Mutating a minibinder against a bacterial DUF3501 family protein

A phenylalanine stands out from a strand of the target, a bacterial DUF3501 family protein. With a nearby valine and methionine it forms a hydrophobic patch, bordered by charged helices and loops.

Target sequence: MKLKRNDLWSLEEYAAERESFRAMILKHKKVRQVALGPHATLYFEDRLTMKYQVQEMLRVERIFEREEIEEELAAYNPLIPDGRNWKATFMIEYGDEDERREALSKMGGIEETLWVQVGNGEKSYAITNEDMERTRDTKAAAVHFTRFELSDTDLESIKNGHEIRFGLDHPSLATTVTLDVKERLSLVADLDL

Starting 63-residue minibinder: MIRFTLEIEYVNPHGPQKITEQFSVDDGDDPEGQVVSFARRFMRRVPPAIDLDQVDKVTVRED

All structures and outcomes here were computed rather than measured, so every effect on binding is a prediction.

At the start, the binder's helix set F42 and V46 against target V143, and R45 against target F145. Its strands met the target around E93 to R100, while D51 and D53, in the loop after the helix, paired with target arginines. Each step mutated the parent sequence, meaning the best design so far, and only an improvement replaced it.

The first step, S24Q in the second strand, left the ranking about the same. The serine had no steady partner, and the longer glutamine reached target T135 to no evident benefit.

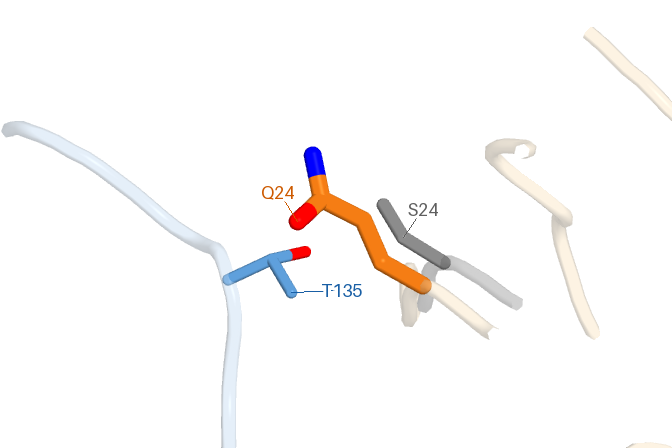
S24Q beside target T135, with the old side chain gray, the new one orange and target residues blue. Throughout, dashed lines are the polar contacts of just the one model drawn; a bond that most other predictions lack is treated as absent in the text.

F23H/V46K/P48W scored below the parent sequence. In the helix, V46 had rested on target V143 and P48 on target E45 and M50, while F23 had no stable contact. The mutant could not be placed reliably, so a buried lysine charge or an oversized tryptophan is only a possible cause.

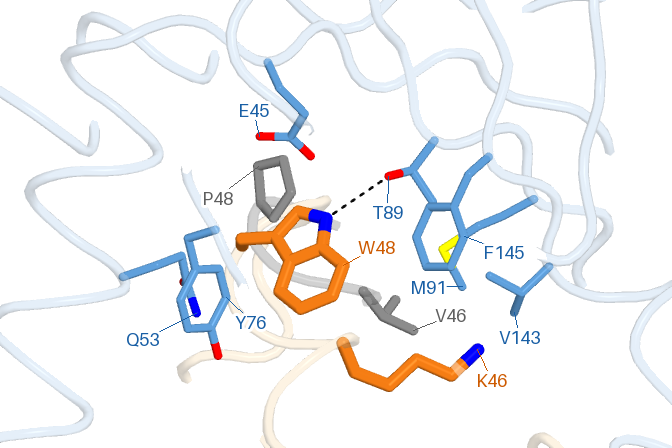
P48W and V46K with target E45, Q53, M91, V143 and F145.

With Q22G, predicted binding was essentially unchanged. This strand glutamine had only grazed target T135, so glycine gave up little, and binder I19 picked up target V143.

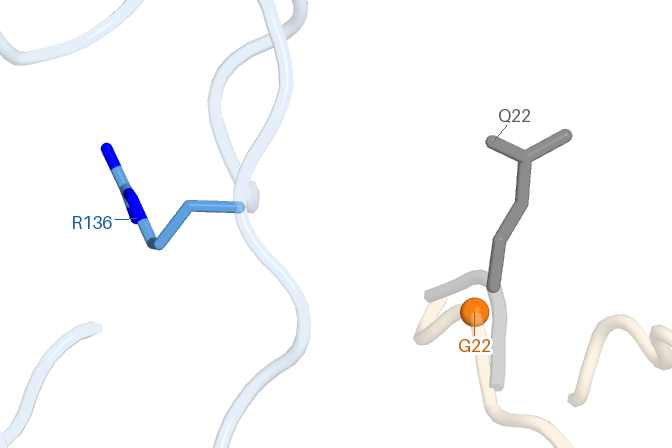
Q22G near target R136.

S37A, in the helix, ranked level with the parent sequence. Neither serine nor alanine made a lasting contact with the target.

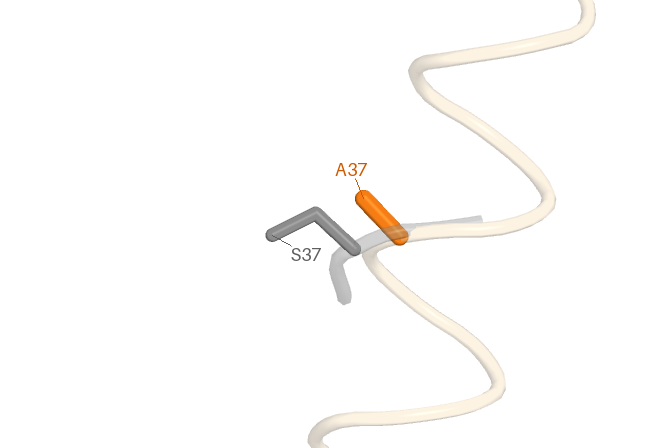
S37A, with no target residue close enough to draw.

E21Q/R40H/V46T was predicted to impair binding. E21 had skimmed the target near A141, R40 had formed a salt bridge with target E72, and V46 had covered target V143. No dependable pose emerged, though losing the charge pair or adding a hydroxyl to the hydrophobic patch may have contributed.

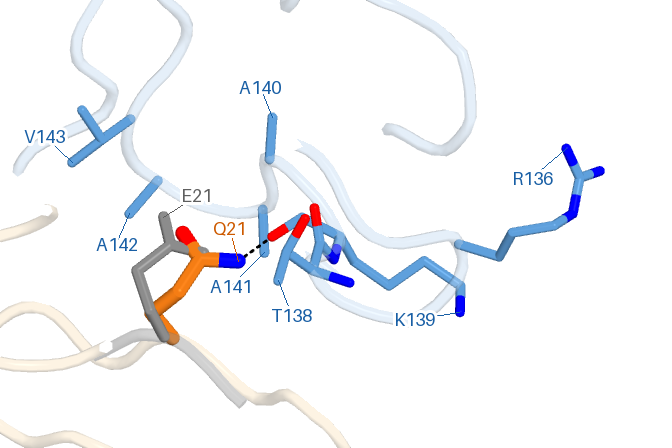
E21Q alongside target R136 and T138 through V143.

L52Y made no appreciable difference. In the loop after the helix, leucine had leaned on target E56, whereas tyrosine lay against target M57 and V60, apparently an even trade.

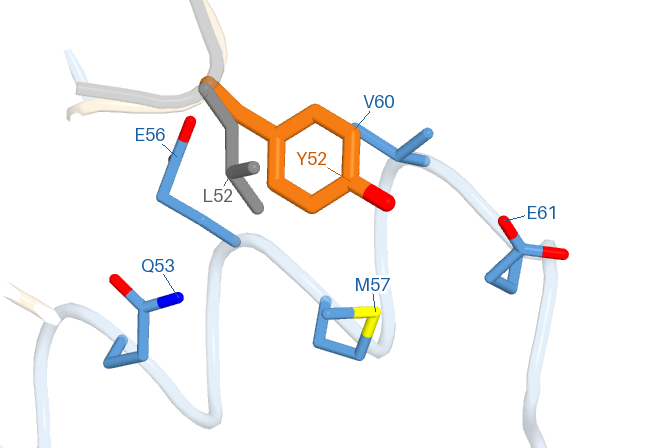
L52Y with target E56, M57 and V60.

I19L/E21W/D53N scored about the same as the parent sequence. The tryptophan spread over target M132, A141, V143 and F145, and residue 19 moved from target M91 and A142 to V143. Residue 53 exchanged salt bridges with target R18, R22 and R59 for hydrogen bonds to R18 and E56. Other salt bridges appeared, and binder K18 lost its backbone hydrogen bond to target Y94, so gains and losses may have cancelled.

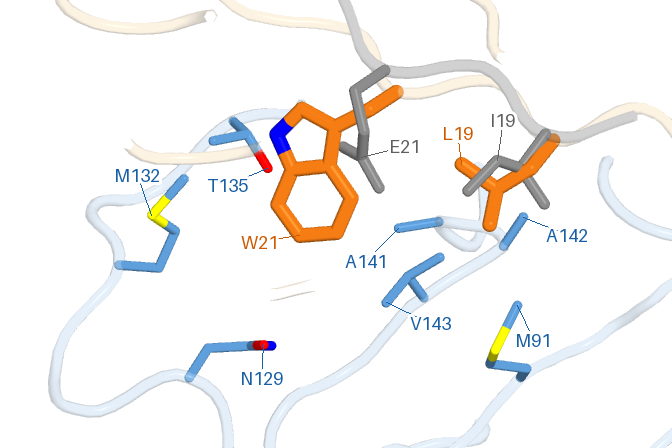
E21W and I19L among target M91, M132, A141, A142 and V143.

With Q17M/F38Y/P48R the modelled interface improved, and this became the parent sequence. In the second strand, methionine replaced a hydrogen bond to the target's Y94 backbone with packing along E93 to G95. In the helix, Y38 reached target M132, which phenylalanine had not engaged. R48 kept proline's contacts, including a backbone hydrogen bond to target K29, and added contact with target Q53 and a salt bridge to E45. Binder F42 and V46 also gained target F145. Broader packing plausibly helped, but no single mutation can take the credit.

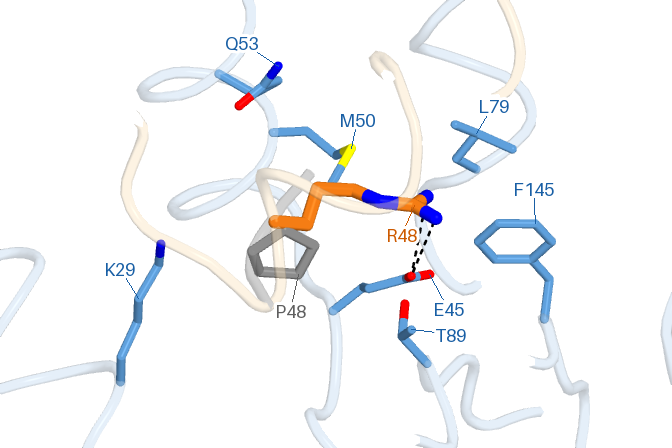
P48R with target K29, E45, M50 and Q53.

R44K left the ranking where it was. Lysine preserved the helix's salt bridge to target E72 and its contact with Y76, suggesting that either long, positive side chain suits this spot.

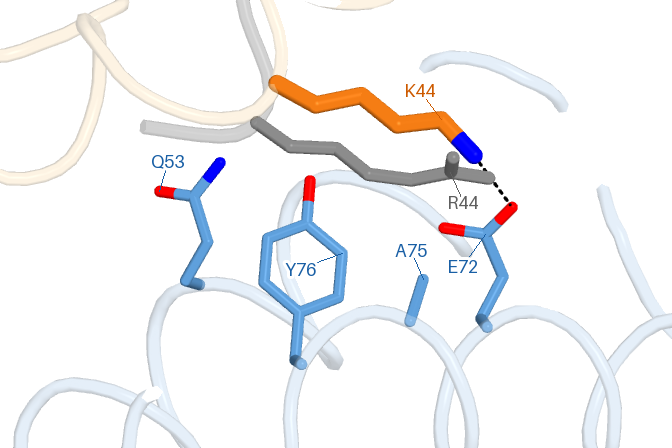
R44K beside target E72, A75 and Y76.

F42L ranked lower. The ring had spanned target M132, V143 and F145, and leucine lost V143, while binder V46 shifted from target F145 to V143. I infer that the smaller side chain, though hydrophobic, covered this patch less well.

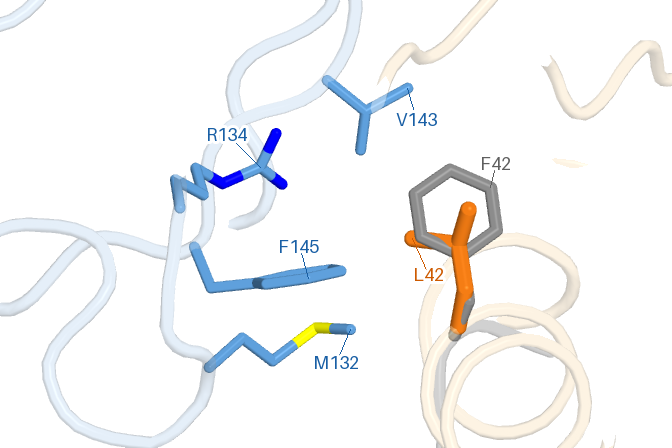
F42L with target M132, R134, V143 and F145.

Predicted binding held steady with V46M. Valine's contact with target F145 gave way to methionine's with M91 and V143, so the patch seemed to accept a longer nonpolar side chain here.

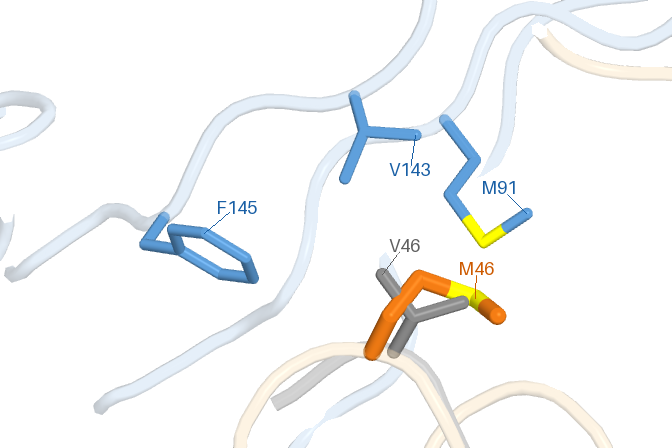
V46M with target M91, V143 and F145.

After P16A/M43V/R44S, the modelled interface deteriorated. P16 and M43 had only brushed the target, whereas R44 had paired with target E72 and lain against A75 and Y76. Serine's lack of reach and charge is the natural suspect, but the mutant's placement was too uncertain to confirm it.

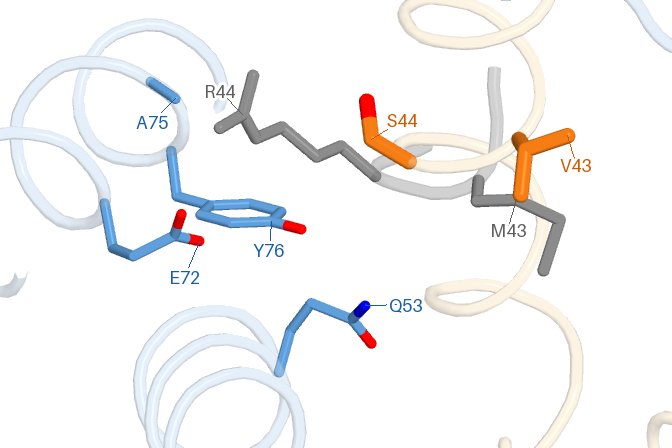
R44S and M43V near target Q53, E72, A75 and Y76.

Y38W scored on a par with the parent sequence. Both rings sat against target M132, and the larger one brought no clear advantage.

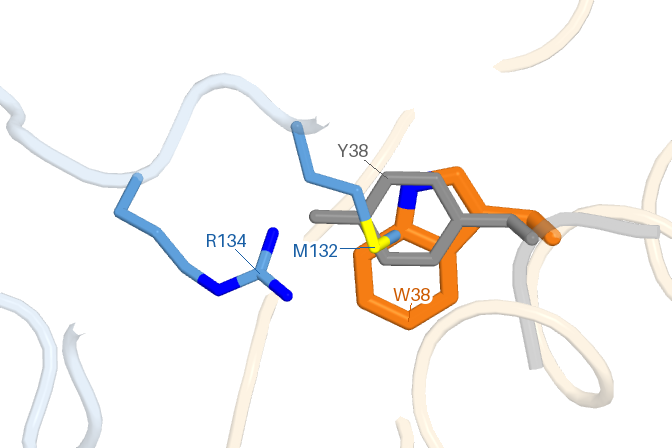
Y38W beside target M132 and R134.

T20S/R40Q/P47L produced no net change in rank. Serine kept threonine's hydrogen bond to target R100, while glutamine lost the salt bridge that R40 by then made with target E61. At helix position 47, a light touch on target K29 and Q53 became one on Q53 and M57. Neighbouring contacts rearranged, with binder R44 taking up target E61 and binder F42 losing target F145.

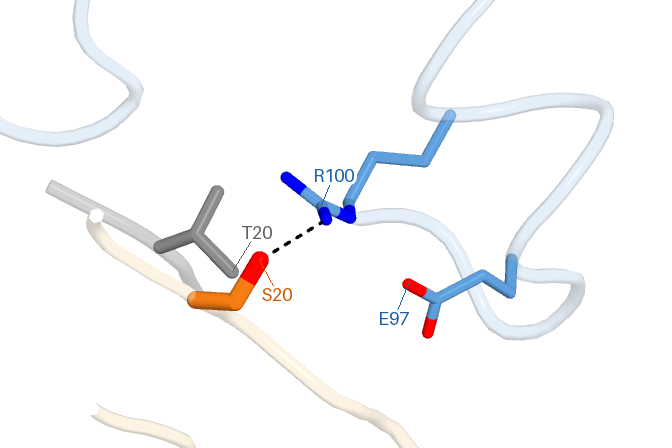
T20S with target E97 and R100.

K18Y/R45V/A49L scored far below the parent sequence. K18 had paired with target E97, and R45 with target D131 while lying across L79 and F145. The small A49 had nestled against target Y43 and T89. Without a trustworthy pose, I could not separate the lost salt bridges from possible crowding by leucine.

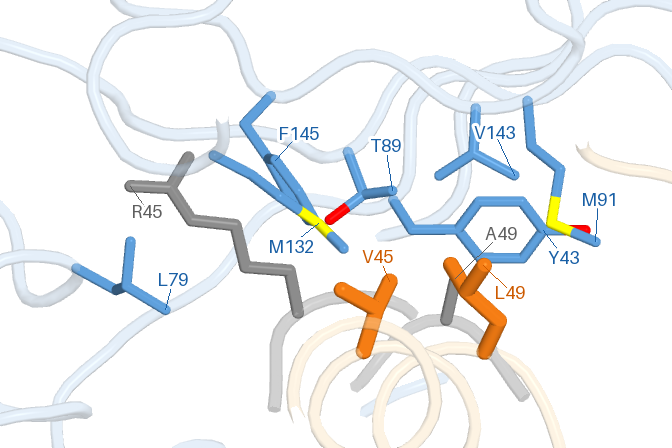
A49L and R45V among target Y43, L79, T89 and F145.

E21Q/Q22F/R48D neither raised nor lowered the rank appreciably. Residue 21 lost a salt bridge to target R134, and the previously marginal residue 22 met target R136. D48 put a negative charge near target E45, yet kept the packing and backbone hydrogen bond and added a hydrogen bond to target T49. This hinted that arginine's charge was dispensable.

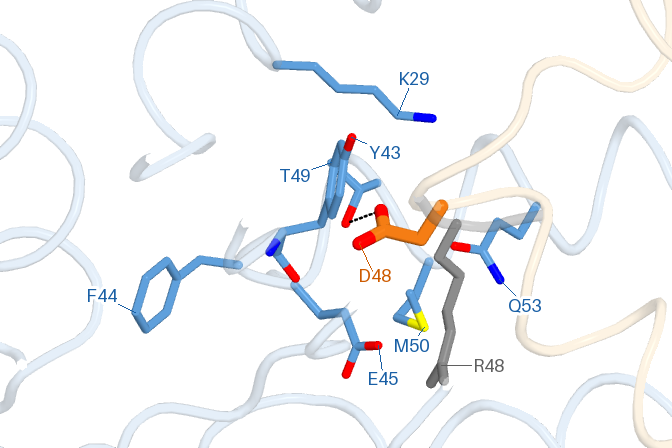
R48D with target K29, E45, T49, M50 and Q53.

P13D/S24T/R48L ranked higher and became the parent sequence. D13, at a loop position that had been unengaged, formed a salt bridge with target K30, and T24 just reached target T135. L48 gave up the salt bridge to target E45 but retained the packing and the backbone bond to K29. The new charge pair is an attractive explanation, although it was never tested alone.

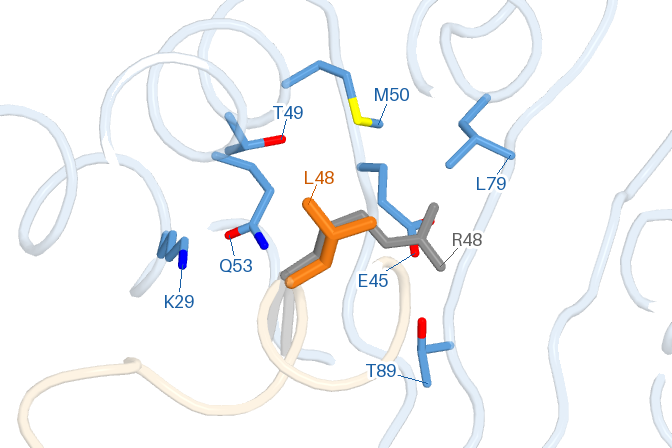
R48L with target K29, E45, M50 and Q53.

P47L on its own was predicted to improve binding greatly, and was kept. Its direct contacts hardly explain this, since leucine only grazed target Q53 and M57, much as proline had grazed K29 and Q53. In the second strand, however, I19 gained target V143, T20 a hydrogen bond to target R100, and E21 contact with target A141. Replacing a helical proline may have let the binder settle differently. Its earlier appearance with T20S/R40Q brought no gain, so the benefit seemed to depend on the surrounding sequence.

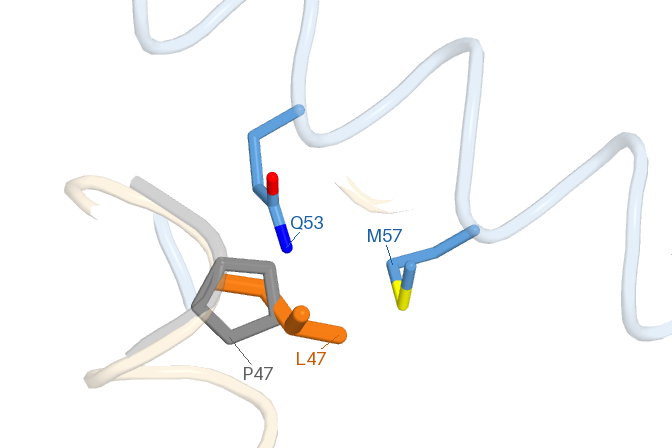
P47L beside target Q53 and M57.

The best design carried P13D/Q17M/S24T/F38Y/P47L/P48L and ranked far higher than the start, with a confidently predicted interface.

Final sequence: MIRFTLEIEYVNDHGPMKITEQFTVDDGDDPEGQVVSYARRFMRRVLLAIDLDQVDKVTVRED

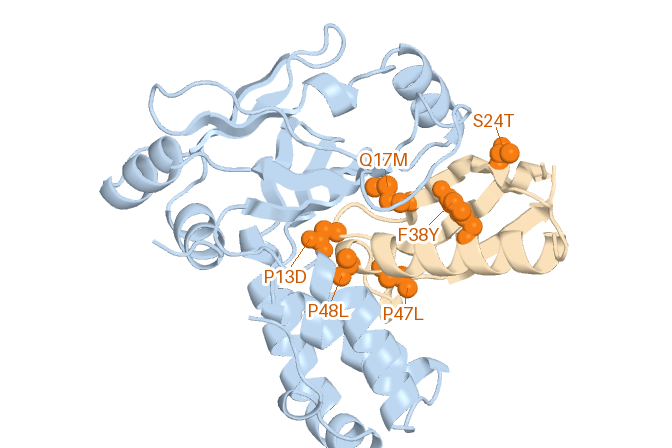
The final complex, with the target pale blue, the binder pale orange and side chains that differ from the start as orange spheres.

Overall, the predictions favored a binder that covers the target's M132, V143 and F145 with hydrophobic side chains. That meant phenylalanine at binder position 42, supported by nonpolar residues at 19 and 46 and tyrosine or tryptophan at 38. Leucine was strongly favored over proline at 47 in the final background. Position 48 kept its packing and backbone hydrogen bond with varied side chains, while M17 and D13 were favored only as members of groups.

Around that core, the favored design matched the target's charges: binder K18, R40, R44 and R45 met target E97, E61, E72 and D131, respectively, and binder D13, D51 and D53 met target K30 and the arginine cluster. Extra contacts from binder positions 22, 24 and 52 offered no evident gain. The predictions argued against shrinking F42 and, less certainly because those mutations came in groups, against polar residues at 46, tryptophan at 48, added bulk at 49, and short uncharged residues at 44 or 45.